The target is thioredoxin from Obtectomera.

Target sequence: MRIEQGYHPSSNTMAIHIKDAEDLKNRLTEAGEKLVVIDFMATWCGPCKMIGPKLEEMAGEMADSIVVLKVDVDECEDIATEYNINSMPTFVFVKSNKKLEEFAGANVDKLRQTILKHK

Starting antibody Fv, with the heavy (H:) and light (L:) chains each numbered sequentially: VH: EVQLQESGPSLVKPSQTLSLTCSVTGVSITDFDWNWIRKFPGNKFEYMGYIDDEGDIDYNPSLKSRISFTRDTSKNQFYLKLNSVTTEDTATYYCAISTADIWGAGTTVTVSS VL: DVVMTQSPVSLPVSLGDQASISCRSSQSLTDSKGKTYLHWFLQKPGQSPKLLIYKAYWHFSGVPDRFSGSGSGTDFTFKISRVEAEDLGVYFCFQIKQLPLTFGGGTKLEIK

Predicted complex (target, then binder):
């Protein structure tokens, strides 16, 4: 059914699609001291599709200081449960395996400001 | 901050063609799926169909003989035509993005002689 | 077409009450992977519909935690844990599993 098709998270090489909980753990460790922005999303989520490309553009602009990880809540239900995610998009900000902040909603200005604050 | 706005006539005579426009800002219509939905008096909604990001269309079978969708990507608009209207087509018409995540404000169309 | 049946038609409440709205479908809205294709939205007089819950459980952006959805298969429930004045209006379920999309008849949440 075409109305369920949405944004495909793997269309931009500047954002990393998370496969499972082990993959997330490895990517958080690999990020070192870079700011990790975890984008909890779903392919049927309109606001996710609207803000996702903007976050990917920021990832390209700030590749030296941030890493963007995409978690599809339908593919990674266990991760979404662990992080207590109940709405999309939700952005979780992590540095050196420490959660700094999170917020829900497709607010581009807030997303940019939060990245700048913590990077 | 996508915005959708329906526009068109508020009064159409029976047997005429109803033509509506959905004007979109904030996103490109080639990046999303788009829906037409109408609400009859009495809180009854009817899905009319969609035009997807590639321009492919699927109509509600109940309307398929009378309805057509088109789009103009240069104007970032998509359109509804409904032929041979009757008083039973009196409704508020909405456009909506994706799986009806965000809806336009709606435009009320009365079919009356 | 999938027939959606919603009850009650009218739900009078006092502010602070819990509210519960039922939606039933003529066919299962749950696929073999357990994903459920039902949305809930609210329409207030003179306003556009506002999506509240996607896929039976997930909140649309900005939706308060006092709203929740549950159910699977053919039986679904929408709940408000403590009704506030801004919650008044007509609530609808609709299914997105198969075309054409079909809608419940609405439940009017109003002050008794």
């Amino acid at each position: 059914m075409r109305i369920e098709q949405g944004y495909h998270p793997s269309s931009n090489t500047m954002a990393i699609h998370i496969k499972d909980a082990e993959d997330l753990k490895n990517r958080l460790t690999e990020a070192g001291e870079k700011l990790v922005v975890i984008d909890f999303m779903a392919t049927w989520c309109g606001p996710c599709k609207m803000i996702g490309p903007k976050l990917e553009e920021m990832a390209g602009e700030m590749a030296d200081s941030i890493v963007v990880l995409k978690v599809d809540v339908d593919e990674c239900e266990d991760i979404a449960t662990e992080y207590n995610i109940n709405s999309m998009p939700t952005f979780v900000f992590v540095k050196s395996n420490k959660k700094l902040e999170e917020f829900a909603g497709a607010n581009v200005d807030k997303l940019r400001q939060t990245i700048l604050k913590h990077k | 901050e996508v915005q959708l706005q329906e526009s068109g006539p508020s009064l159409v005579k029976p047997s005429q063609t109803l033509s509506l426009t959905c004007s979109v800002t904030g996103v490109s219509i080639t990046d999303f799926d788009w829906n037409w939905i109408r609400k009859f008096p009495g809180n009854k909604f009817e899905y009319m169909g969609y035009i997807d990001d590639e321009g492919d269309i699927d109509y509600n079978p109940s309307l398929k003989s009378r309805i057509s969708f088109t789009r103009d990507t240069s104007k970032n608009q998509f359109y509804l035509k409904l032929n041979s209207v009757t008083t039973e087509d009196t409704a508020t018409y909405y456009c909506a993005i994706s799986t009806a995540d965000i809806w336009g404000a709606g435009t009320t169309v009365t079919v009356s002689s | 077409d999938v027939v959606m049946t919603q009850s009650p038609v009218s739900l009078p409440v006092s502010l602070g009450d819990q509210a519960s709205i039922s939606c039933r479908s003529s066919q299962s809205l749950t696929d073999s992977k357990g994903k459920t294709y039902l949305h809930w939205f609210l329409q207030k007089p003179g306003q556009s519909p506002k999506l509240l819950i996607y896929k039976a459980y997930w909140h649309f952006s900005g939706v308060p935690d006092r709203f929740s959805g549950s159910g699977s298969g053919t039986d679904f429930t929408f709940k408000i844990s403590r009704v506030e004045a801004e919650d008044l209006g007509v609530y609808f379920c609709f299914q997105i599993k198969q075309l054409p999309l079909t809608f419940g008849g609405g439940t009017k949440l109003e002050i008794k």

All structures and binding effects described here are computed predictions, not experimental findings.

The first mutant, L:p.Ser61Thr in CDR-L2, is predicted to strengthen binding. Serine only grazes the target's Met88, Gly105 and Ala106, and threonine, with its extra methyl group, also brushes Pro47. Contacts this faint do not clearly explain the gain, but the mutant becomes the best design so far.

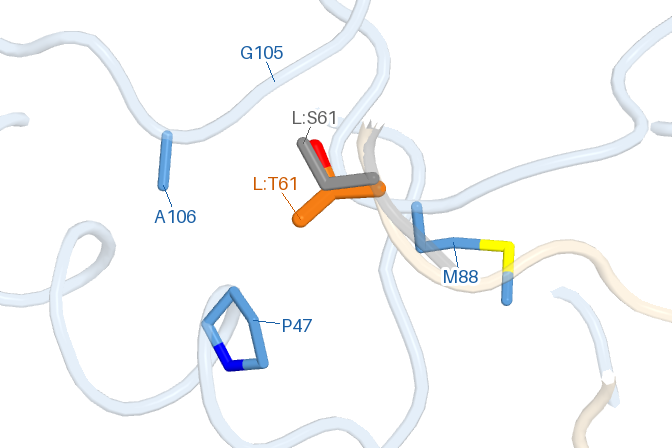
L:p.Ser61Thr, with the old side chain in gray, the new one in orange, and target residues Pro47, Met88, Gly105 and Ala106 in blue. Only one of the repeated predictions is pictured each time, with dashes for its possible hydrogen bonds; the text counts only contacts that most of the models share.

In CDR-H3, H:p.Asp101Phe is predicted to destabilize the complex severely. The aspartate hydrogen-bonds to the backbone of target Gly46, whereas the mutant cannot be placed reliably on the target. Phenylalanine has no side-chain group able to make that bond, which may be the problem.

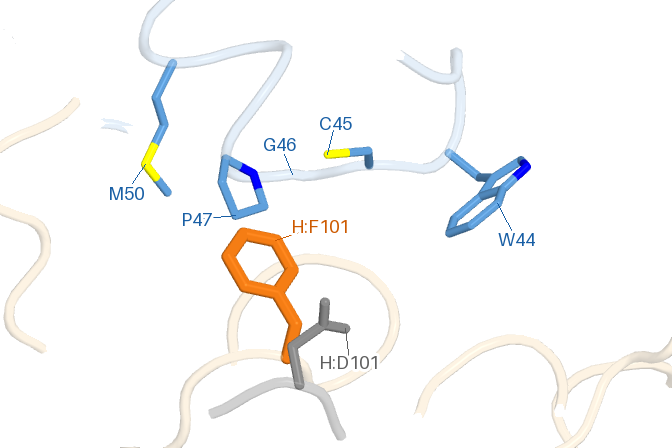
H:p.Asp101Phe beside target Trp44, Cys45, Gly46, Pro47 and Met50.

Combining H:p.Asp31Phe, H:p.Asp101Leu and H:p.Ile102Val sharply reduces predicted binding. Before the change, H:Asp31 in CDR-H1 bonds through its backbone to target Lys49, H:Asp101 bonds to Gly46, and H:Ile102 just reaches Met50. No dependable arrangement emerges afterward, and this mutant alone cannot separate the three effects.

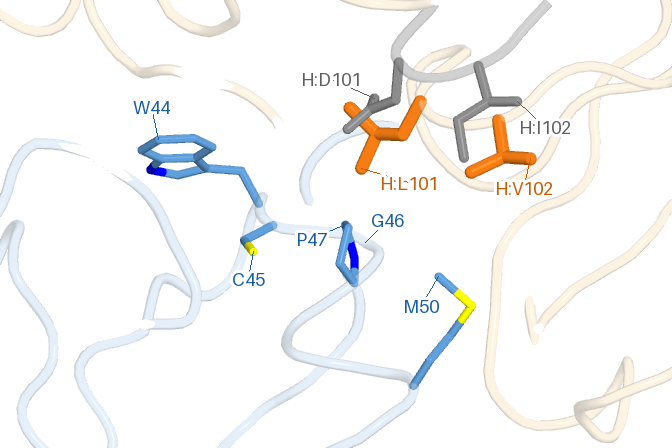
H:p.Asp101Leu and H:p.Ile102Val with target Trp44, Cys45, Gly46, Pro47 and Met50.

H:p.Asp101Glu is expected to hurt badly. Glutamate keeps the negative charge and adds just one methylene, yet the binding geometry becomes uncertain. Charge alone seems insufficient: the bond to the target's Gly46 backbone probably depends on aspartate's shorter reach.

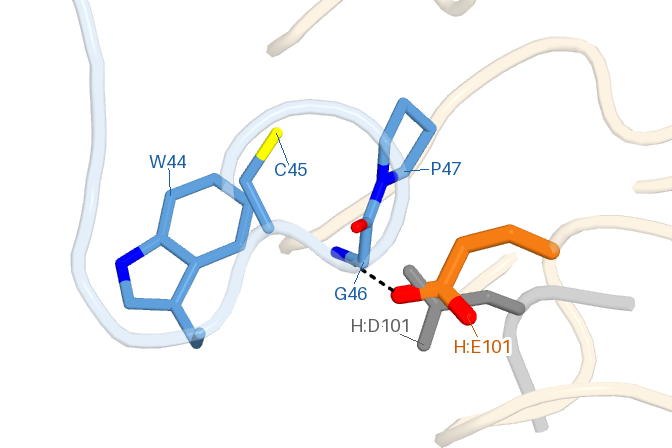
H:p.Asp101Glu near target Trp44, Cys45, Gly46 and Pro47.

With the framework mutation L:p.Tyr54Asp, the modelled interface deteriorates drastically. The tyrosine lies against target Trp44 and Cys45, and with aspartate there is no trustworthy placement. A small, charged group is likely a poor substitute for a ring covering this nonpolar patch.

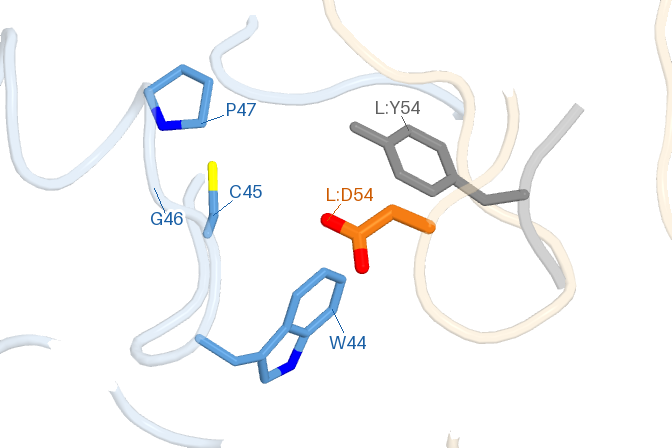
L:p.Tyr54Asp with target Trp44, Cys45, Gly46 and Pro47.

On its own, H:p.Asp101Leu is predicted to weaken binding greatly. Leucine is branched much like aspartate but cannot hydrogen-bond to target Gly46, and the complex is again poorly defined. This mutation could thus account for the earlier triple mutant's result, although that does not show the other two to be harmless.

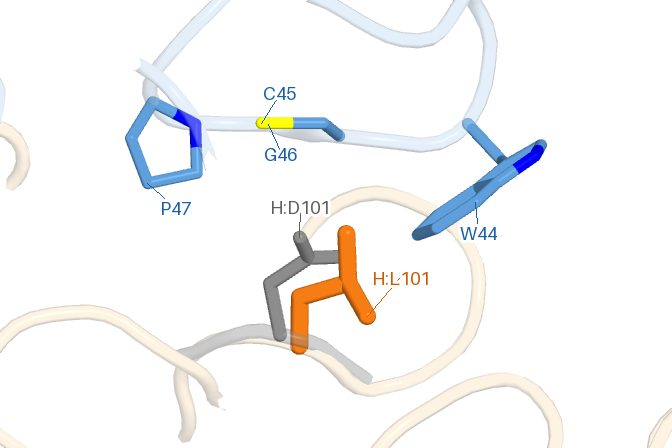
H:p.Asp101Leu laid onto the earlier design's pose, with target Trp44, Cys45, Gly46 and Pro47.

L:p.Phe60Gly in CDR-L2 reduces predicted binding. The phenylalanine ring rests on target Pro47, while glycine merely skims Ser87. Elsewhere, L:Lys35 loses its salt bridge to target Asp74, and L:Tyr54 loses contact with Cys45. H:Asp101 now leans on Pro47 and L:His59 gains a backbone hydrogen bond to Ser87, but these apparently do not make up for the losses.

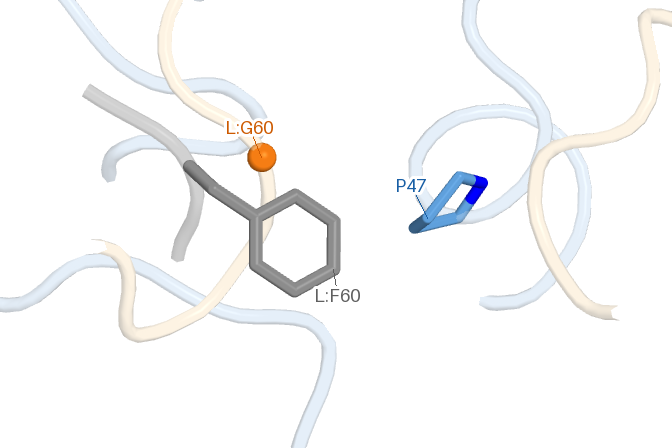
L:p.Phe60Gly next to target Pro47.

Together, L:p.Lys35Pro, L:p.Lys55Met and L:p.Phe60Gln are predicted to destabilize the complex heavily. L:Lys35 in CDR-L1 forms salt bridges with target Asp74 and Glu77, while L:Lys55 sits against Trp44 and L:Phe60 against Pro47. The mutant has no convincing binding mode. Removing two positive charges and an aromatic ring could all contribute, in unknown shares.

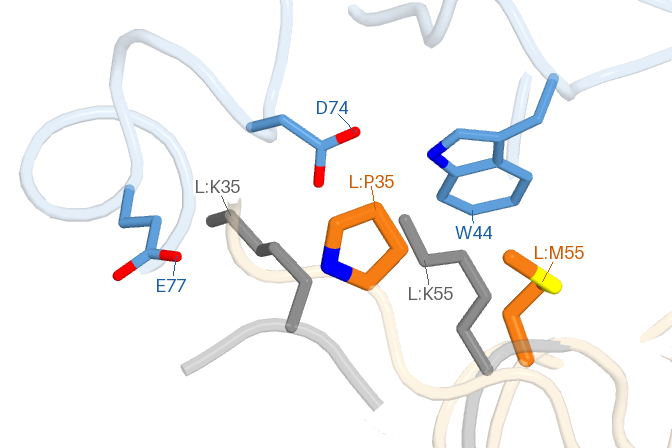
L:p.Lys35Pro and L:p.Lys55Met with target Trp44, Asp74 and Glu77.

Back in the framework, L:p.Tyr54Ser is expected to hurt. Serine keeps the contact with target Trp44 but loses Cys45, and L:His59 picks up a backbone hydrogen bond to Ser87. The penalty is milder than with aspartate, suggesting that losing the ring has a cost and that a negative charge adds to it.

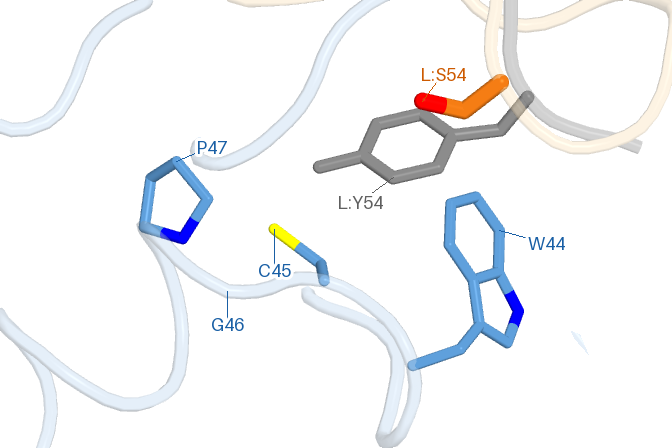
L:p.Tyr54Ser beside target Trp44, Cys45, Gly46 and Pro47.

H:p.Ile97Ala in CDR-H3 is predicted to weaken binding. Isoleucine nestles against target Met50, whereas alanine makes no lasting contact. A lone methyl group is probably too short to preserve this hydrophobic pairing. The best design so far still carries only L:p.Ser61Thr.

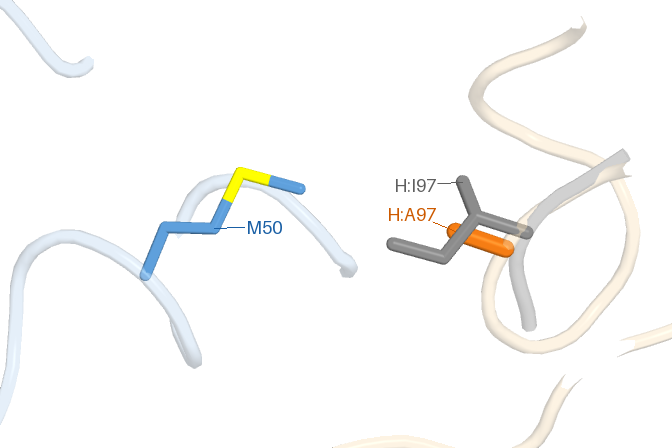
H:p.Ile97Ala with target Met50.

After the charge reversal L:p.Lys35Glu, predicted binding is greatly reduced. Besides its salt bridges to target Asp74 and Glu77, the lysine lies along Asp74 and hydrogen-bonds to its backbone. Glutamate leaves the antibody without a reliable position, plausibly because it would face two like charges.

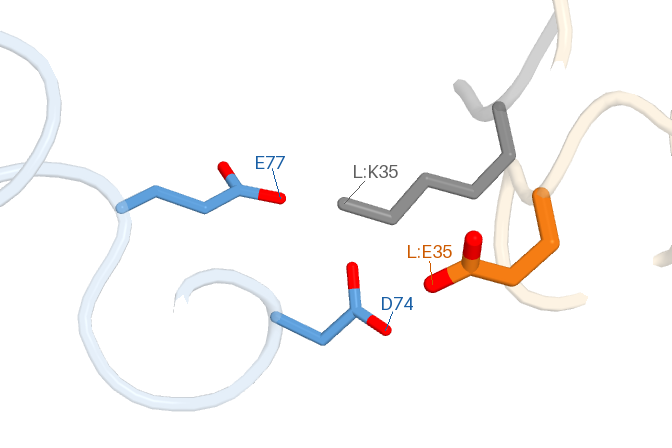
L:p.Lys35Glu near target Asp74 and Glu77.

A mutant carrying L:p.Tyr54Leu, L:p.Trp58Asn and L:p.Phe60Val is expected to hurt binding severely. L:Trp58 in CDR-L2 spreads across target Trp44, Val73, Ile85, Asn86 and Met88, while L:Tyr54 covers Trp44 and Cys45 and L:Phe60 meets Pro47. Without these rings, the complex has no well-defined arrangement. The smaller side chains probably cannot cover the same surface, though no single mutation can be blamed.

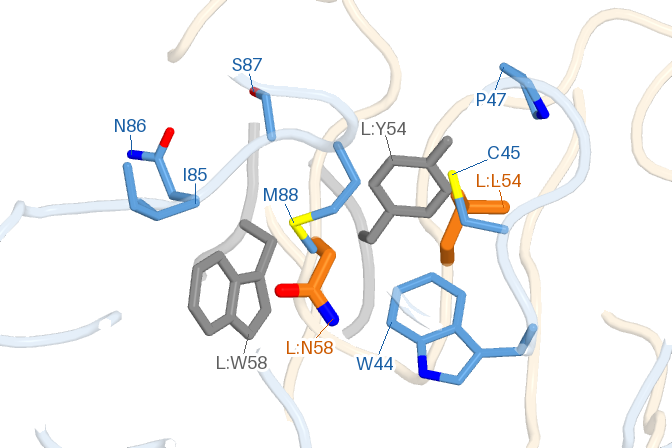
L:p.Trp58Asn and L:p.Tyr54Leu with target Trp44, Cys45, Pro47, Ile85, Asn86, Ser87 and Met88.

With L:p.Tyr57Arg in CDR-L2, the modelled interface improves. The tyrosine has no consistent contact with the target, but arginine forms a salt bridge with Glu77. A long, positive side chain seems to put an idle position to work at the acidic patch. This mutation is carried forward.

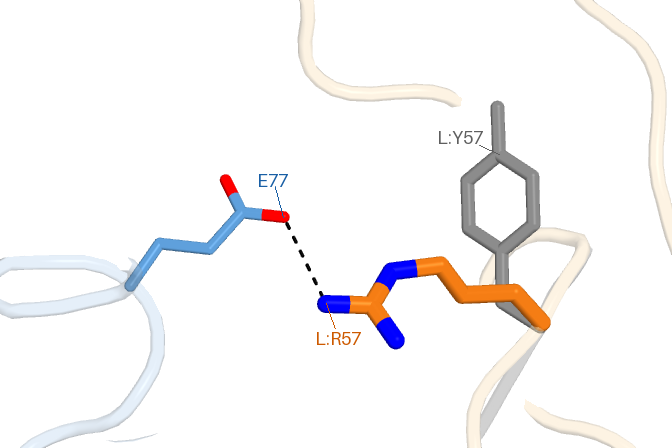
L:p.Tyr57Arg with target Glu77.

The combination of H:p.Ser98Ala, L:p.His59Gly and L:p.Thr61Ser is predicted to stabilize the complex and becomes the best design so far. L:His59 rests on target Ser87 and shares a backbone-to-backbone hydrogen bond with Asn86. Glycine gives up the Ser87 contact, keeps the bond and adds another to the Met88 backbone. L:Ser61, the starting residue restored, replaces threonine's glancing contacts by settling against target Pro47, pairing backbones with Met88 and bonding to the backbone of Ala106.

In CDR-H3, H:Ala98 only grazes target Gly46, as serine does. Elsewhere, L:Trp58 gains contact with target Ile85, and H:Val27 loses Met50. Since L:Ser61 lacks its new bonds in the starting design, glycine's flexibility may be letting the loop lie closer, but no mutant isolates that effect.

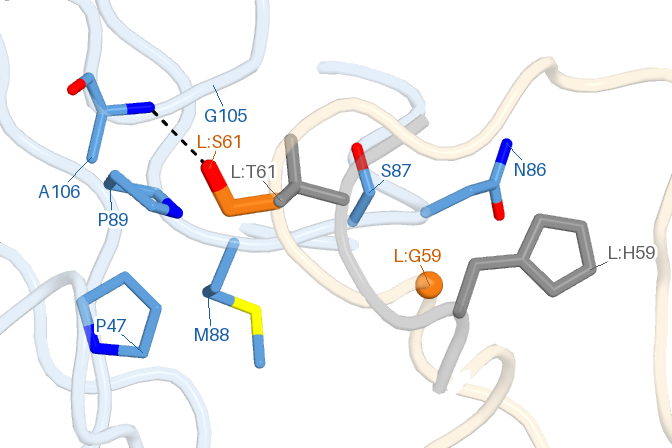
L:p.Thr61Ser and L:p.His59Gly with target Pro47, Asn86, Ser87, Met88, Pro89, Gly105 and Ala106.

H:p.Ala100Gly in CDR-H3 leaves predicted binding essentially unchanged. Neither residue touches the target consistently, so the methyl group appears to matter little. The alanine stays.

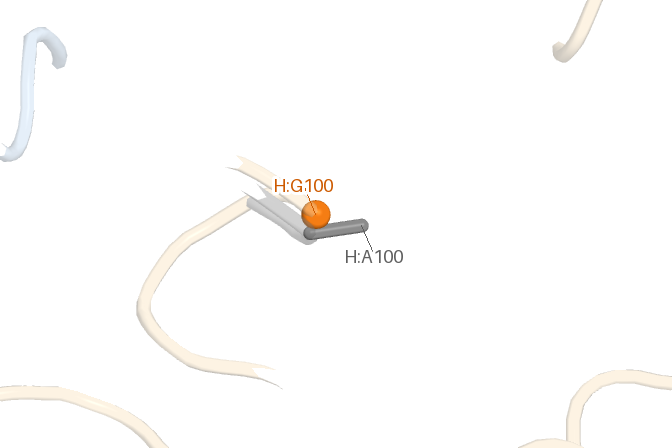
H:p.Ala100Gly, with no target residue close enough to be drawn.

The best design overall carries H:p.Ser98Ala, L:p.Tyr57Arg and L:p.His59Gly. It is predicted to bind far better than the starting antibody, and its interface is modelled with confidence.

Final antibody Fv: VH: EVQLQESGPSLVKPSQTLSLTCSVTGVSITDFDWNWIRKFPGNKFEYMGYIDDEGDIDYNPSLKSRISFTRDTSKNQFYLKLNSVTTEDTATYYCAIATADIWGAGTTVTVSS VL: DVVMTQSPVSLPVSLGDQASISCRSSQSLTDSKGKTYLHWFLQKPGQSPKLLIYKARWGFSGVPDRFSGSGSGTDFTFKISRVEAEDLGVYFCFQIKQLPLTFGGGTKLEIK

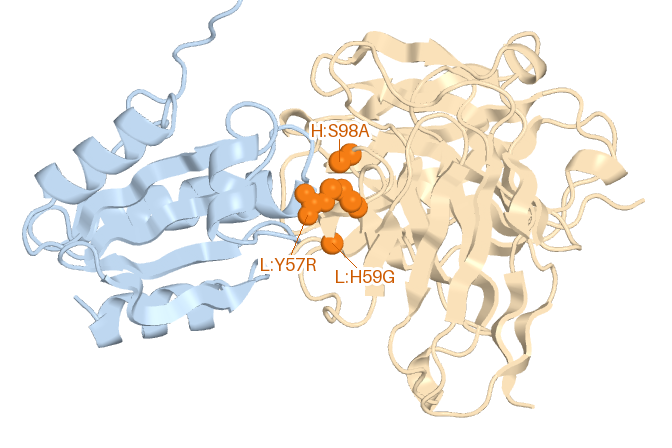
The final complex, with the target in pale blue, the antibody in pale orange, and side chains that differ from the start as orange spheres.

Against this thioredoxin, the predictions favor aromatic rings over the nonpolar surface around target Trp44 and Pro47, supplied by L:Tyr54, L:Phe60 and L:Trp58, though the last is never mutated alone. They favor a short aspartate at H:101 for the target's Gly46 backbone, a sizeable hydrophobic residue at H:97 for Met50, and lysine at L:35 for Asp74 and Glu77.

Arginine is preferred to tyrosine at L:57, although in the final model it hydrogen-bonds to target Asn86 and the Ile85 backbone instead of pairing with Glu77. Small residues at L:59 and L:61 accompany backbone pairing with target Asn86 and Met88, but are supported only as part of a combination. The predictions argue against a longer or nonpolar side chain at H:101, negative charge at L:35 or L:54, and shrinking the residues that cover the target's nonpolar patches.